Minibinder variants against a Guyparkeria HD/PDEase domain-containing protein

Target sequence, possibly one domain of the protein: MTTTASSPIDFFASHPSLVVRDALNLAIAAHEGQVRRYTGEPFVLHPVAVAHLVAAYERDPLVLAAALLHDVVEDTEVTAADLASRFPASVVRMVLSLTNPSRPDDGDRTARKAIDHAHVAQADPRAQTIKYADVYLNVQSIARHDPDFAKRVYLPQKASLIRRLSRGHPVLRRRVRESIDALMDQLLAD

Starting minibinder, 64 residues: SEEEKGMDAEQILRKYGFELQDLAGEDDPDSDRVDYRKLKDNPNYKKINKLIREYARRVYAAYR

A model of the two together, with the target as the first chain:
């Protein structure tokens, strides 16, 4: 996370599009009280960072809104119906395509991730671009804070996911793939 | 208290007997978030939650 005169939160809070400002406000409210597991920072900084990265590749404010909201159904009490009452259908559709459908009783981690990866593989290309940004930021965080898990499980799993998600922005896809490869090389060299 | 007003989330949680890594979901690190279900059963949950929300507001204020 970088601290500058212009922050990712300020970028969206002052965004000219109302749908983007509304998405930010809902994400802040919905994630209130949640913190990130490795750093203890307010959780909403994650979807804001994801949306900020996406903004380098997508100009459509509906895509930026979906990026800001991509975890609200997954991680909060916000429902699909709540989103549909407040946001255009395309935003809701992208958020739902990024919401993991598996449940704890669907099996072990491998079985649940297979279900979740198949779901997101059907997502709109721009939703896949959001997922690329999400993976990019998560792989860096997990490699830093839990390198053994990153090497054994997380990086191979996300490399497989990125190969399957072929419809998103090609430049960001390549950037994520190269980042995963570099992190794996670094961790294997020890 | 004055000391509590300056604490970050990790310090708040430690005060009430929790470490961040102990609150992570055991088999889903994808979410990079604390599993607050383990906190909801704690008798101090409302106080912990209030302090974490105040911390988050200070962080937001620093970014604006």
């Amino acid at each position: 996370m970088t601290t500058t005169a212009s922050s990712p939160i300020d970028f969206f809070a002052s965004h000219p599009s109302l749908v983007v400002r509304d998405a930010l406000n809902l994400a802040i409210a919905a994630h209130e009280g949640q913190v990130r597991r490795y750093t203890g920072e307010p959780f909403v900084l994650h979807p804001v960072a994801v949306a900020h990265l996406v903004a380098a590749y997508e100009r459509d404010p509906l895509v930026l809104a979906a990026a800001l909201l991509h975890d609200v159904v997954e991680d909060t009490e916000v429902t699909a119906a709540d989103l549909a009452s407040r946001f255009p259908a395309s935003v809701v559709r992208m958020v739902l395509s990024l919401t993991n459908p598996s449940r704890p009783d669907d099996g072990d981690r491998t079985a649940r991730k297979a279900i979740d990866h198949a779901h997101v593989a059907q997502a709109d290309p721009r939703a896949q671009t959001i997922k690329y940004a999400d993976v990019y930021l998560n792989v860096q965080s997990i490699a830093r804070h839990d390198p053994d898990f990153a090497k054994r499980v997380y990086l191979p799993q996300k490399a497989s996911l990125i190969r399957r998600l072929s419809r998103g922005h090609p430049v960001l896809r390549r950037r994520v793939r190269e980042s995963i490869d570099a992190l794996m090389d670094q961790l294997l060299a020890d | 208290s004055e000391e509590e007003k300056g604490m970050d989330a990790e310090q708040i949680l430690r005060k009430y007997g929790f470490e961040l890594q102990d609150l992570a979901g055991e088999d889903d690190p994808d979410s990079d978030r604390v599993d607050y279900r383990k906190l909801k059963d704690n008798p101090n949950y409302k106080k912990i939650n209030k302090l974490i929300r105040e911390y988050a507001r200070r962080v937001y204020a620093a970014y604006r």

The site centered on a short target strand, Q34 to R36, and its flanking loops. The binder's strand paired with it, while binder helix 3 lay across target I9, I28, P42 and V44. An acidic binder loop faced target R109, R112 and K113.

All structures and effects here are computational: prediction, not an assay, decided each outcome. Mutations always refer to the binder, and target residues are marked as such.

1. In silico, V59D lowered predicted affinity relative to the starting design. V59, in helix 3, had rested against target P42, and with aspartate there the binder could not be placed reliably. Burying a carboxylate against a nonpolar proline ring was the likely cost, and the candidate was dropped.

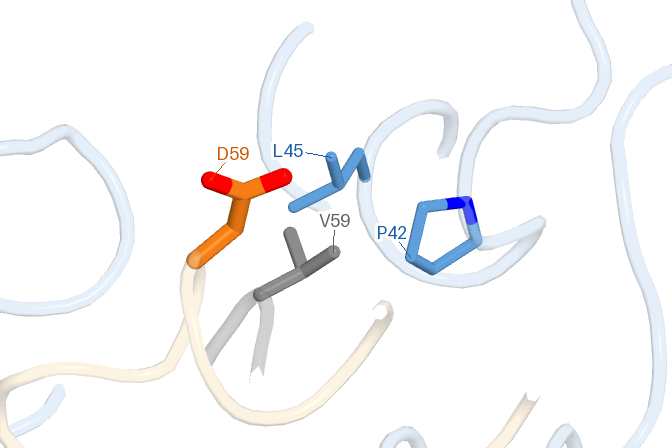
V59D beside target P42 and L45, with the old side chain gray, the new one orange and target residues blue. Here and below, any dashes link polar atoms that lie close in one sampled model; only those that persist from model to model count as bonds in the text.

2. Y63F was logged against the best design so far, still the start, as equivalent in predicted binding. Near the end of helix 3, Y63 had touched target S7 and made a backbone hydrogen bond to it. Phenylalanine lost the bond but added target I9 and L45 as contacts, plausibly an even trade. Y63 stayed.

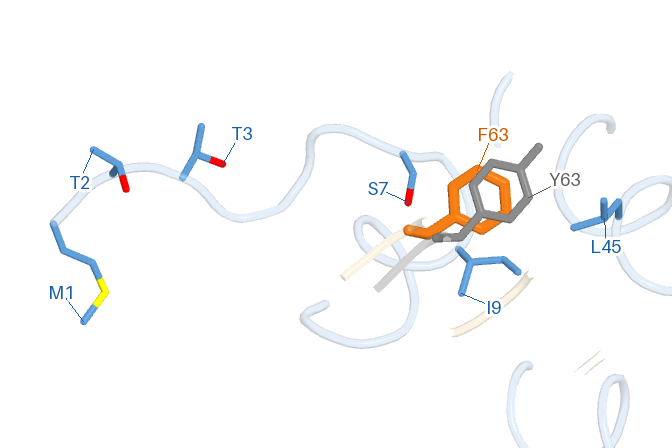
Y63F with target S7, I9 and L45.

3. The E10I/Y60L candidate was compared with the best design so far, and its predicted binding was judged better. In helix 2, E10 had lacked a stable partner, whereas isoleucine grazed target T39. In helix 3, Y60 had reached target I9, I28, P42 and V44, of which leucine kept only V44. Binder D30 also lost its salt bridge to target R109. These thinner contacts did not explain the gain, and neither mutation was tested alone. Both were carried forward.

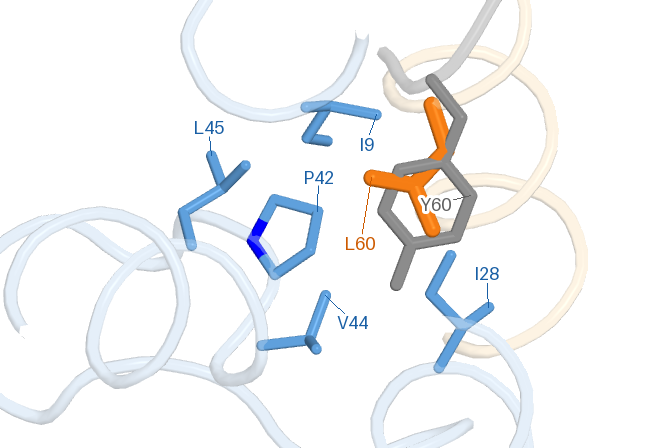
Y60L with target I9, I28, P42, V44 and L45.

4. With D27P present, the binder's hold was predicted to stay about the same. Loop residue D27 had made a salt bridge with target R112 and a backbone hydrogen bond to target R109. Proline instead leaned on target F149, and binder Y36 gained a hydrogen bond to the backbone of target G33. The new contacts may have offset the lost ones. D27 was retained.

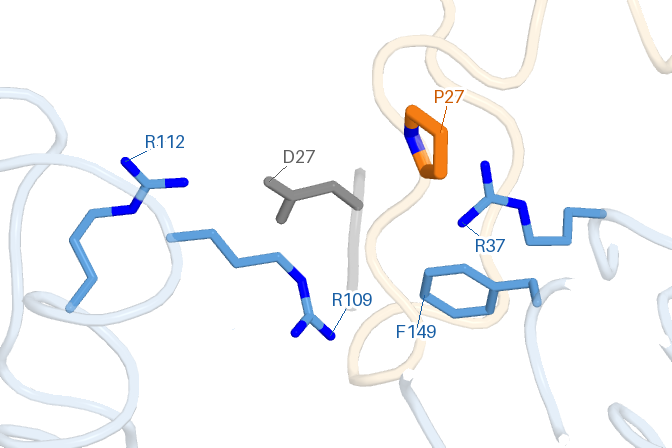
D27P with target R37, R109, R112 and F149.

5. Per the model, A9H probably impaired recognition of the target. A9, in helix 2, had sat against target V35 and G40. Histidine kept both contacts and added hydrogen bonds to the backbone of target R37 and G40. However, binder Y55 shifted from target P42 to target V35 and G40, while binder I52 and Y63 lost target G33 and I9, respectively. The larger side chain may have displaced helix 3, and it was not kept.

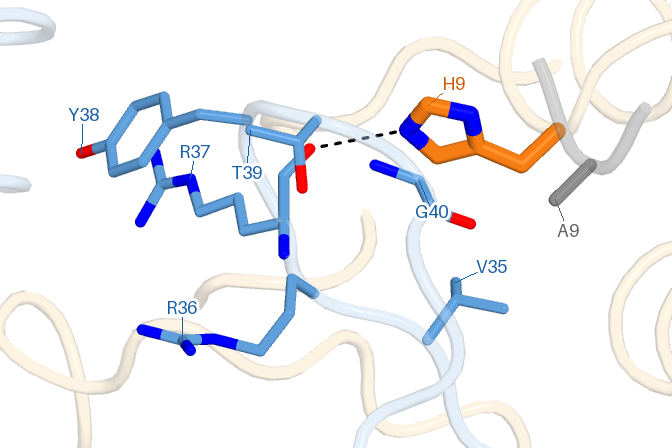
A9H with the target stretch from V35 to G40.

6. In silico, A9M/P29W sharply lowered predicted affinity and was discarded. A9 had fitted against target V35 and G40, and loop residue P29 against target F149, but the candidate gave no dependable arrangement of the complex. Crowding at position 9 would agree with the histidine result. Replacing a rigid proline with a bulky tryptophan could also have disturbed the loop, and the two effects were not separated.

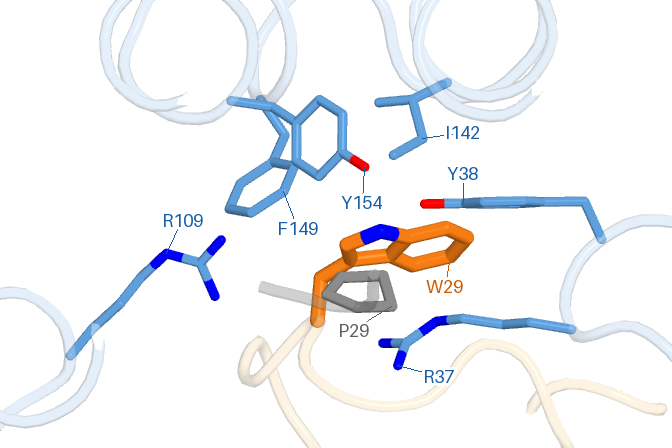
P29W with target R37, Y38, R109, I142, F149 and Y154.

7. S31D went into the log as equivalent in predicted binding to the best design so far. The loop serine had touched target F43, whereas aspartate found no lasting partner. Neighboring binder D30 picked up a contact with target Y154, suggesting that the loop could adjust at little cost. The mutation was not adopted.

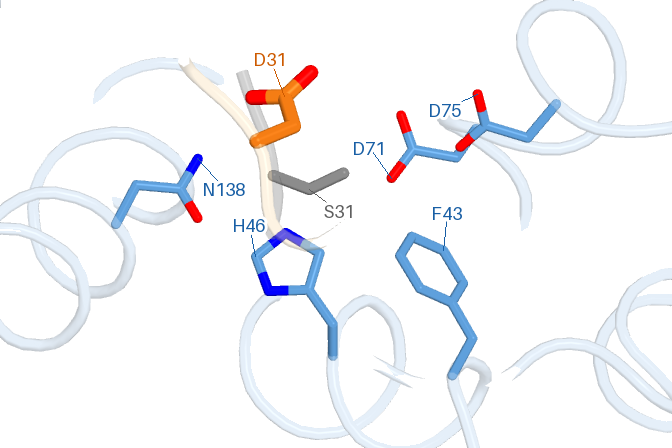
S31D with target F43, H46, D71, D75 and N138.

8. The L20Y candidate was assessed against the best design so far, and its modelled binding was judged worse. L20, in a binder loop, had nestled against target T39 and G40. With tyrosine, the binder's placement became too uncertain to read contacts from. A long, rigid aromatic side chain may have fitted this target loop less well than leucine, which stayed.

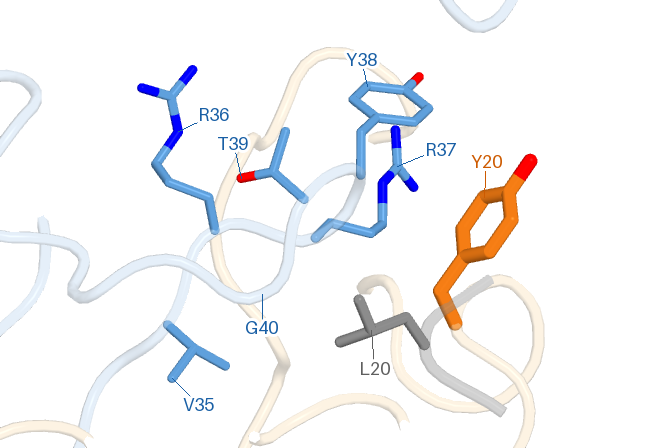
L20Y with target residues V35 through G40.

9. With D32W/R53H in place, the binder's grip was expected to remain much as it was. Loop residue D32 had formed a salt bridge with target R36 and a hydrogen bond to target S141. Tryptophan lost both but spread over target R36, Y38, N138, S141, I142 and Y154, keeping the backbone pairing with target R37. In helix 3, H53 preserved the contact with target E32, added a hydrogen bond to it and reached target G33. Among other shifts, binder Y36 let go of target Q34 and V35. Gains and losses apparently balanced, and neither mutation was kept.

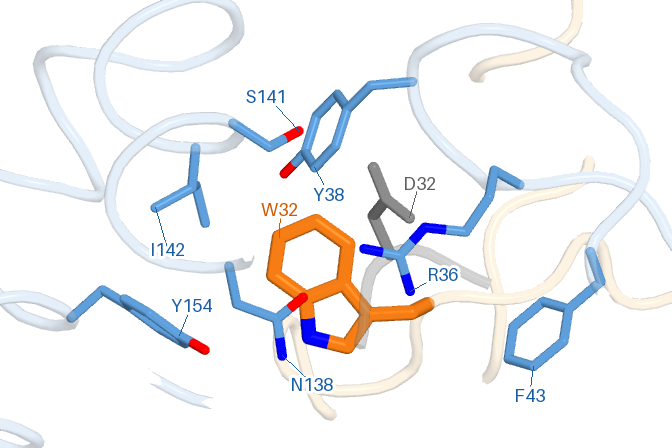
D32W with target R36, Y38, N138, S141, I142 and Y154.

10. Per the model, G25D probably enhanced recognition of the target. The loop glycine had only brushed target R37, and aspartate had no consistent contact of its own. Around it, binder D27 and P29 gained backbone hydrogen bonds to target R112 and R37, respectively. Binder D30 exchanged a salt bridge with target K158 for one with target R109, and binder D32 lost target Y38. Replacing glycine may have steadied the loop, and the added negative charge may have suited the basic surface. G25D was carried forward.

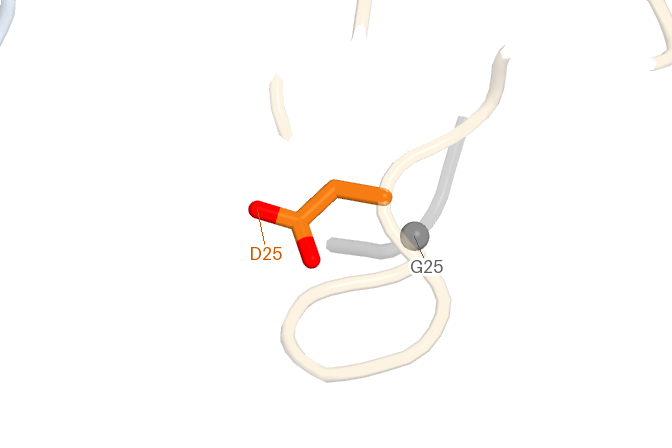
G25D, with no target residue close enough to be drawn.

11. In silico, S31T/A56D caused a large drop in predicted affinity. In the loop, threonine kept serine's backbone hydrogen bond to target R37. In helix 3, aspartate remained against target P42, as alanine had been. Although some contacts formed elsewhere, binder L20 lost target T39 and binder Y36 lost target Q34 and V35. A charge against the proline was the likelier problem, echoing V59D, but A56D was not isolated. The pair was rejected.

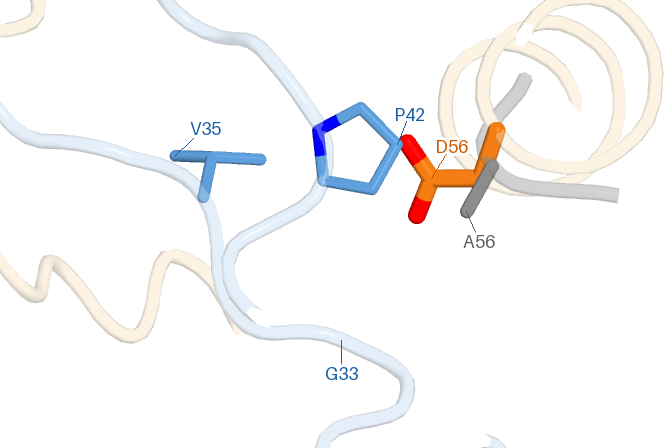
A56D with target G33, V35 and P42.

12. R33V/Y63H was logged as equivalent to the best design so far in computed binding. On the binder strand, valine gave up arginine's salt bridge with target D75, yet still touched target F43 and D75 and added target Q34. In helix 3, histidine kept target I9 but traded packing against target S7 and L45 for a backbone hydrogen bond to that serine. Binder Y36 lost its hydrogen bonds to the target backbone, while binder D32 and V34 gained contacts with target R37, perhaps in compensation. The pair was set aside.

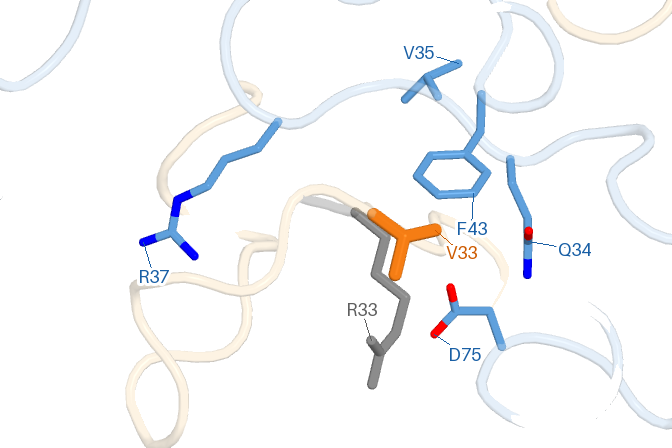
R33V with target Q34, V35, R37, F43 and D75.

13. The L20G/D32L candidate was weighed against the best design so far, and its predicted binding was judged far worse. L20 had covered target R37, Y38 and T39, while D32 had supplied a salt bridge to target R36 and backbone pairing with target R37. No trustworthy complex emerged with both loop residues changed. Since position 32 had accepted tryptophan in another pair, removing the leucine side chain seemed the likelier cause, though this was unproven. Neither mutation was retained.

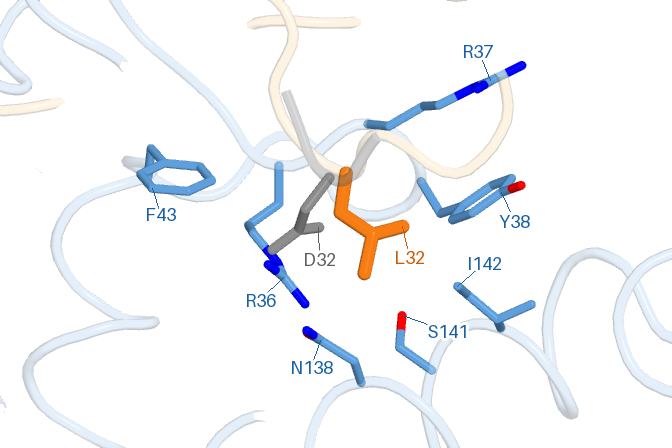
D32L with target R36, R37, Y38 and F43.

14. With R33V/Y36V present, the binder's hold was predicted to tighten. V33 again lay against target Q34, F43 and D75 without the salt bridge. Just past the binder strand, Y36 had touched target Q34 and hydrogen-bonded to the backbone of target G33 and V35. V36 instead paired backbone to backbone with target G33. Binder D25 and D28 gained backbone hydrogen bonds to target R37, and binder L20 exchanged target T39 for G40. Valine favors extended backbones, so the pair may have improved strand alignment. Comparison with candidate 12 pointed toward Y36V, but Y63H confounded it. Both valines were carried forward.

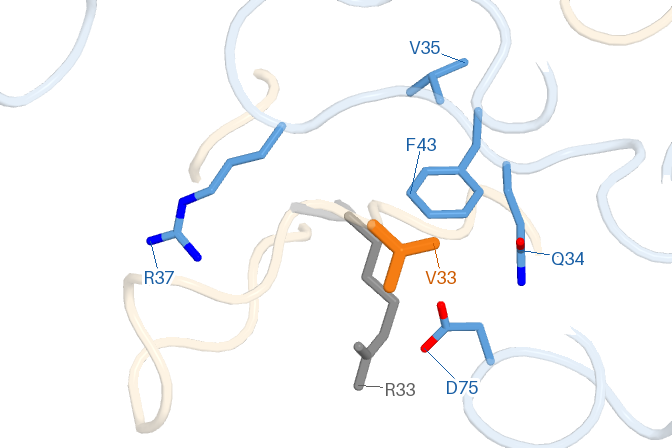
R33V among target Q34, V35, R37, F43 and D75.

15. Per the model, L51E probably left recognition of the target intact. Neither leucine nor glutamate at this helix 3 position made a persistent target contact. That likely explained why an acidic residue was tolerated here, unlike at position 59 of the same helix. L51 stayed.

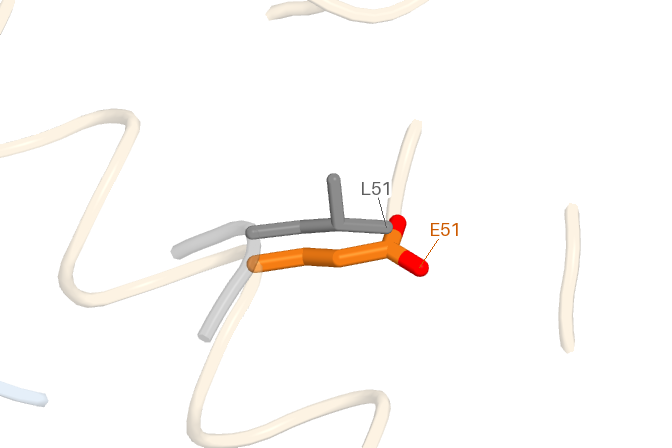
L51E, with no target residue near enough to appear.

16. In silico, I10K/Y63H left predicted affinity about unchanged. In helix 2, I10 had only skimmed target T39 and G40, whereas lysine lay against target T39 and hydrogen-bonded to the backbone of target Y38. H63 kept the backbone bond to target S7 and the contact with target I9, shifting its other packing from target S7 to L45. Binder D25 lost its bond to target R37. The new contacts brought no evident net benefit, and the pair was not adopted.

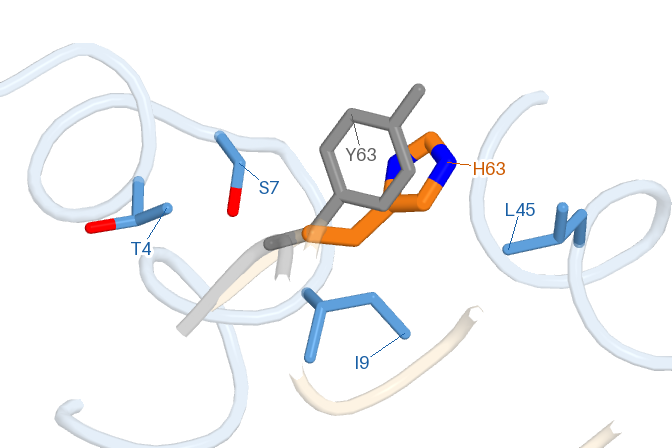
Y63H with target T4, S7, I9 and L45.

17. D32Q/R64N was entered as equivalent in predicted binding to the best design so far. Glutamine lost the salt bridge to target R36 but still touched that residue, exchanged target F43 for I142, and kept the backbone pairing with target R37. At the binder's C-terminus, arginine and asparagine both made only glancing contact near target I9 and D10. As with D32W, the backbone at position 32 seemed to matter more than the charge. Neither mutation was kept.

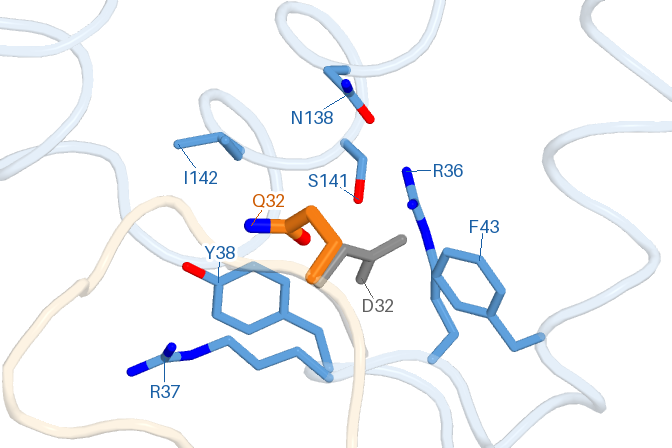
D32Q with target R36, R37, F43 and I142.

18. The V36W/R64K candidate was compared with the best design so far, and its computed binding was judged worse. Tryptophan touched target V35 and hydrogen-bonded to the backbone of target G33, but valine's backbone-to-backbone pairing was gone. Binder D25, D28 and D32 each lost a hydrogen bond to target R37, despite gains elsewhere. K64 lost only arginine's faint contacts, so bulk at position 36 was the more plausible cause, although it was not tested alone. The pair was dropped.

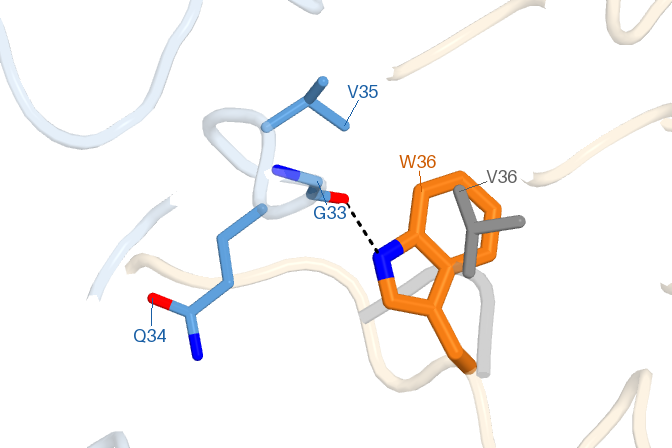
V36W with target G33, Q34 and V35, the old binder laid onto the new pose.

The best design overall was candidate 14, carrying E10I/G25D/R33V/Y36V/Y60L. Its predicted binding was far better than the start's, and its interface was modelled with confidence.

Final sequence: SEEEKGMDAIQILRKYGFELQDLADEDDPDSDVVDVRKLKDNPNYKKINKLIREYARRVLAAYR

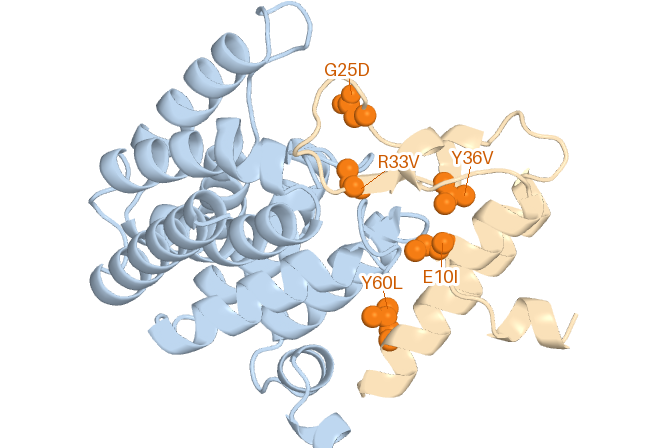
The whole final complex, with the target pale blue, the binder pale orange and side chains that differ from the start as orange spheres.

The predictions favored a binder that followed the target's backbone from G33 to R37, pairing with it through binder D32, V34 and V36. Valines at binder positions 33 and 36 did well together, while position 32 tolerated tryptophan or glutamine in candidates that kept its backbone bond. They also favored an acidic binder loop, with aspartate over glycine at position 25, backbone bonds to target R37, and binder D30 bridging to target R109 and K113.

On helix 3, the favored face was largely nonpolar: binder Y55, A56 and V59 around target P42, and L60 against target I9, I28 and V44. Binder position 63 accepted several aromatic rings. Near target G40, the predictions preferred a small alanine at binder position 9 and leucine at position 20. They argued against acidic residues facing target P42, extra bulk at position 9 and replacement of L20, and, less certainly because those mutations came in pairs, against tryptophan at binder positions 29 and 36.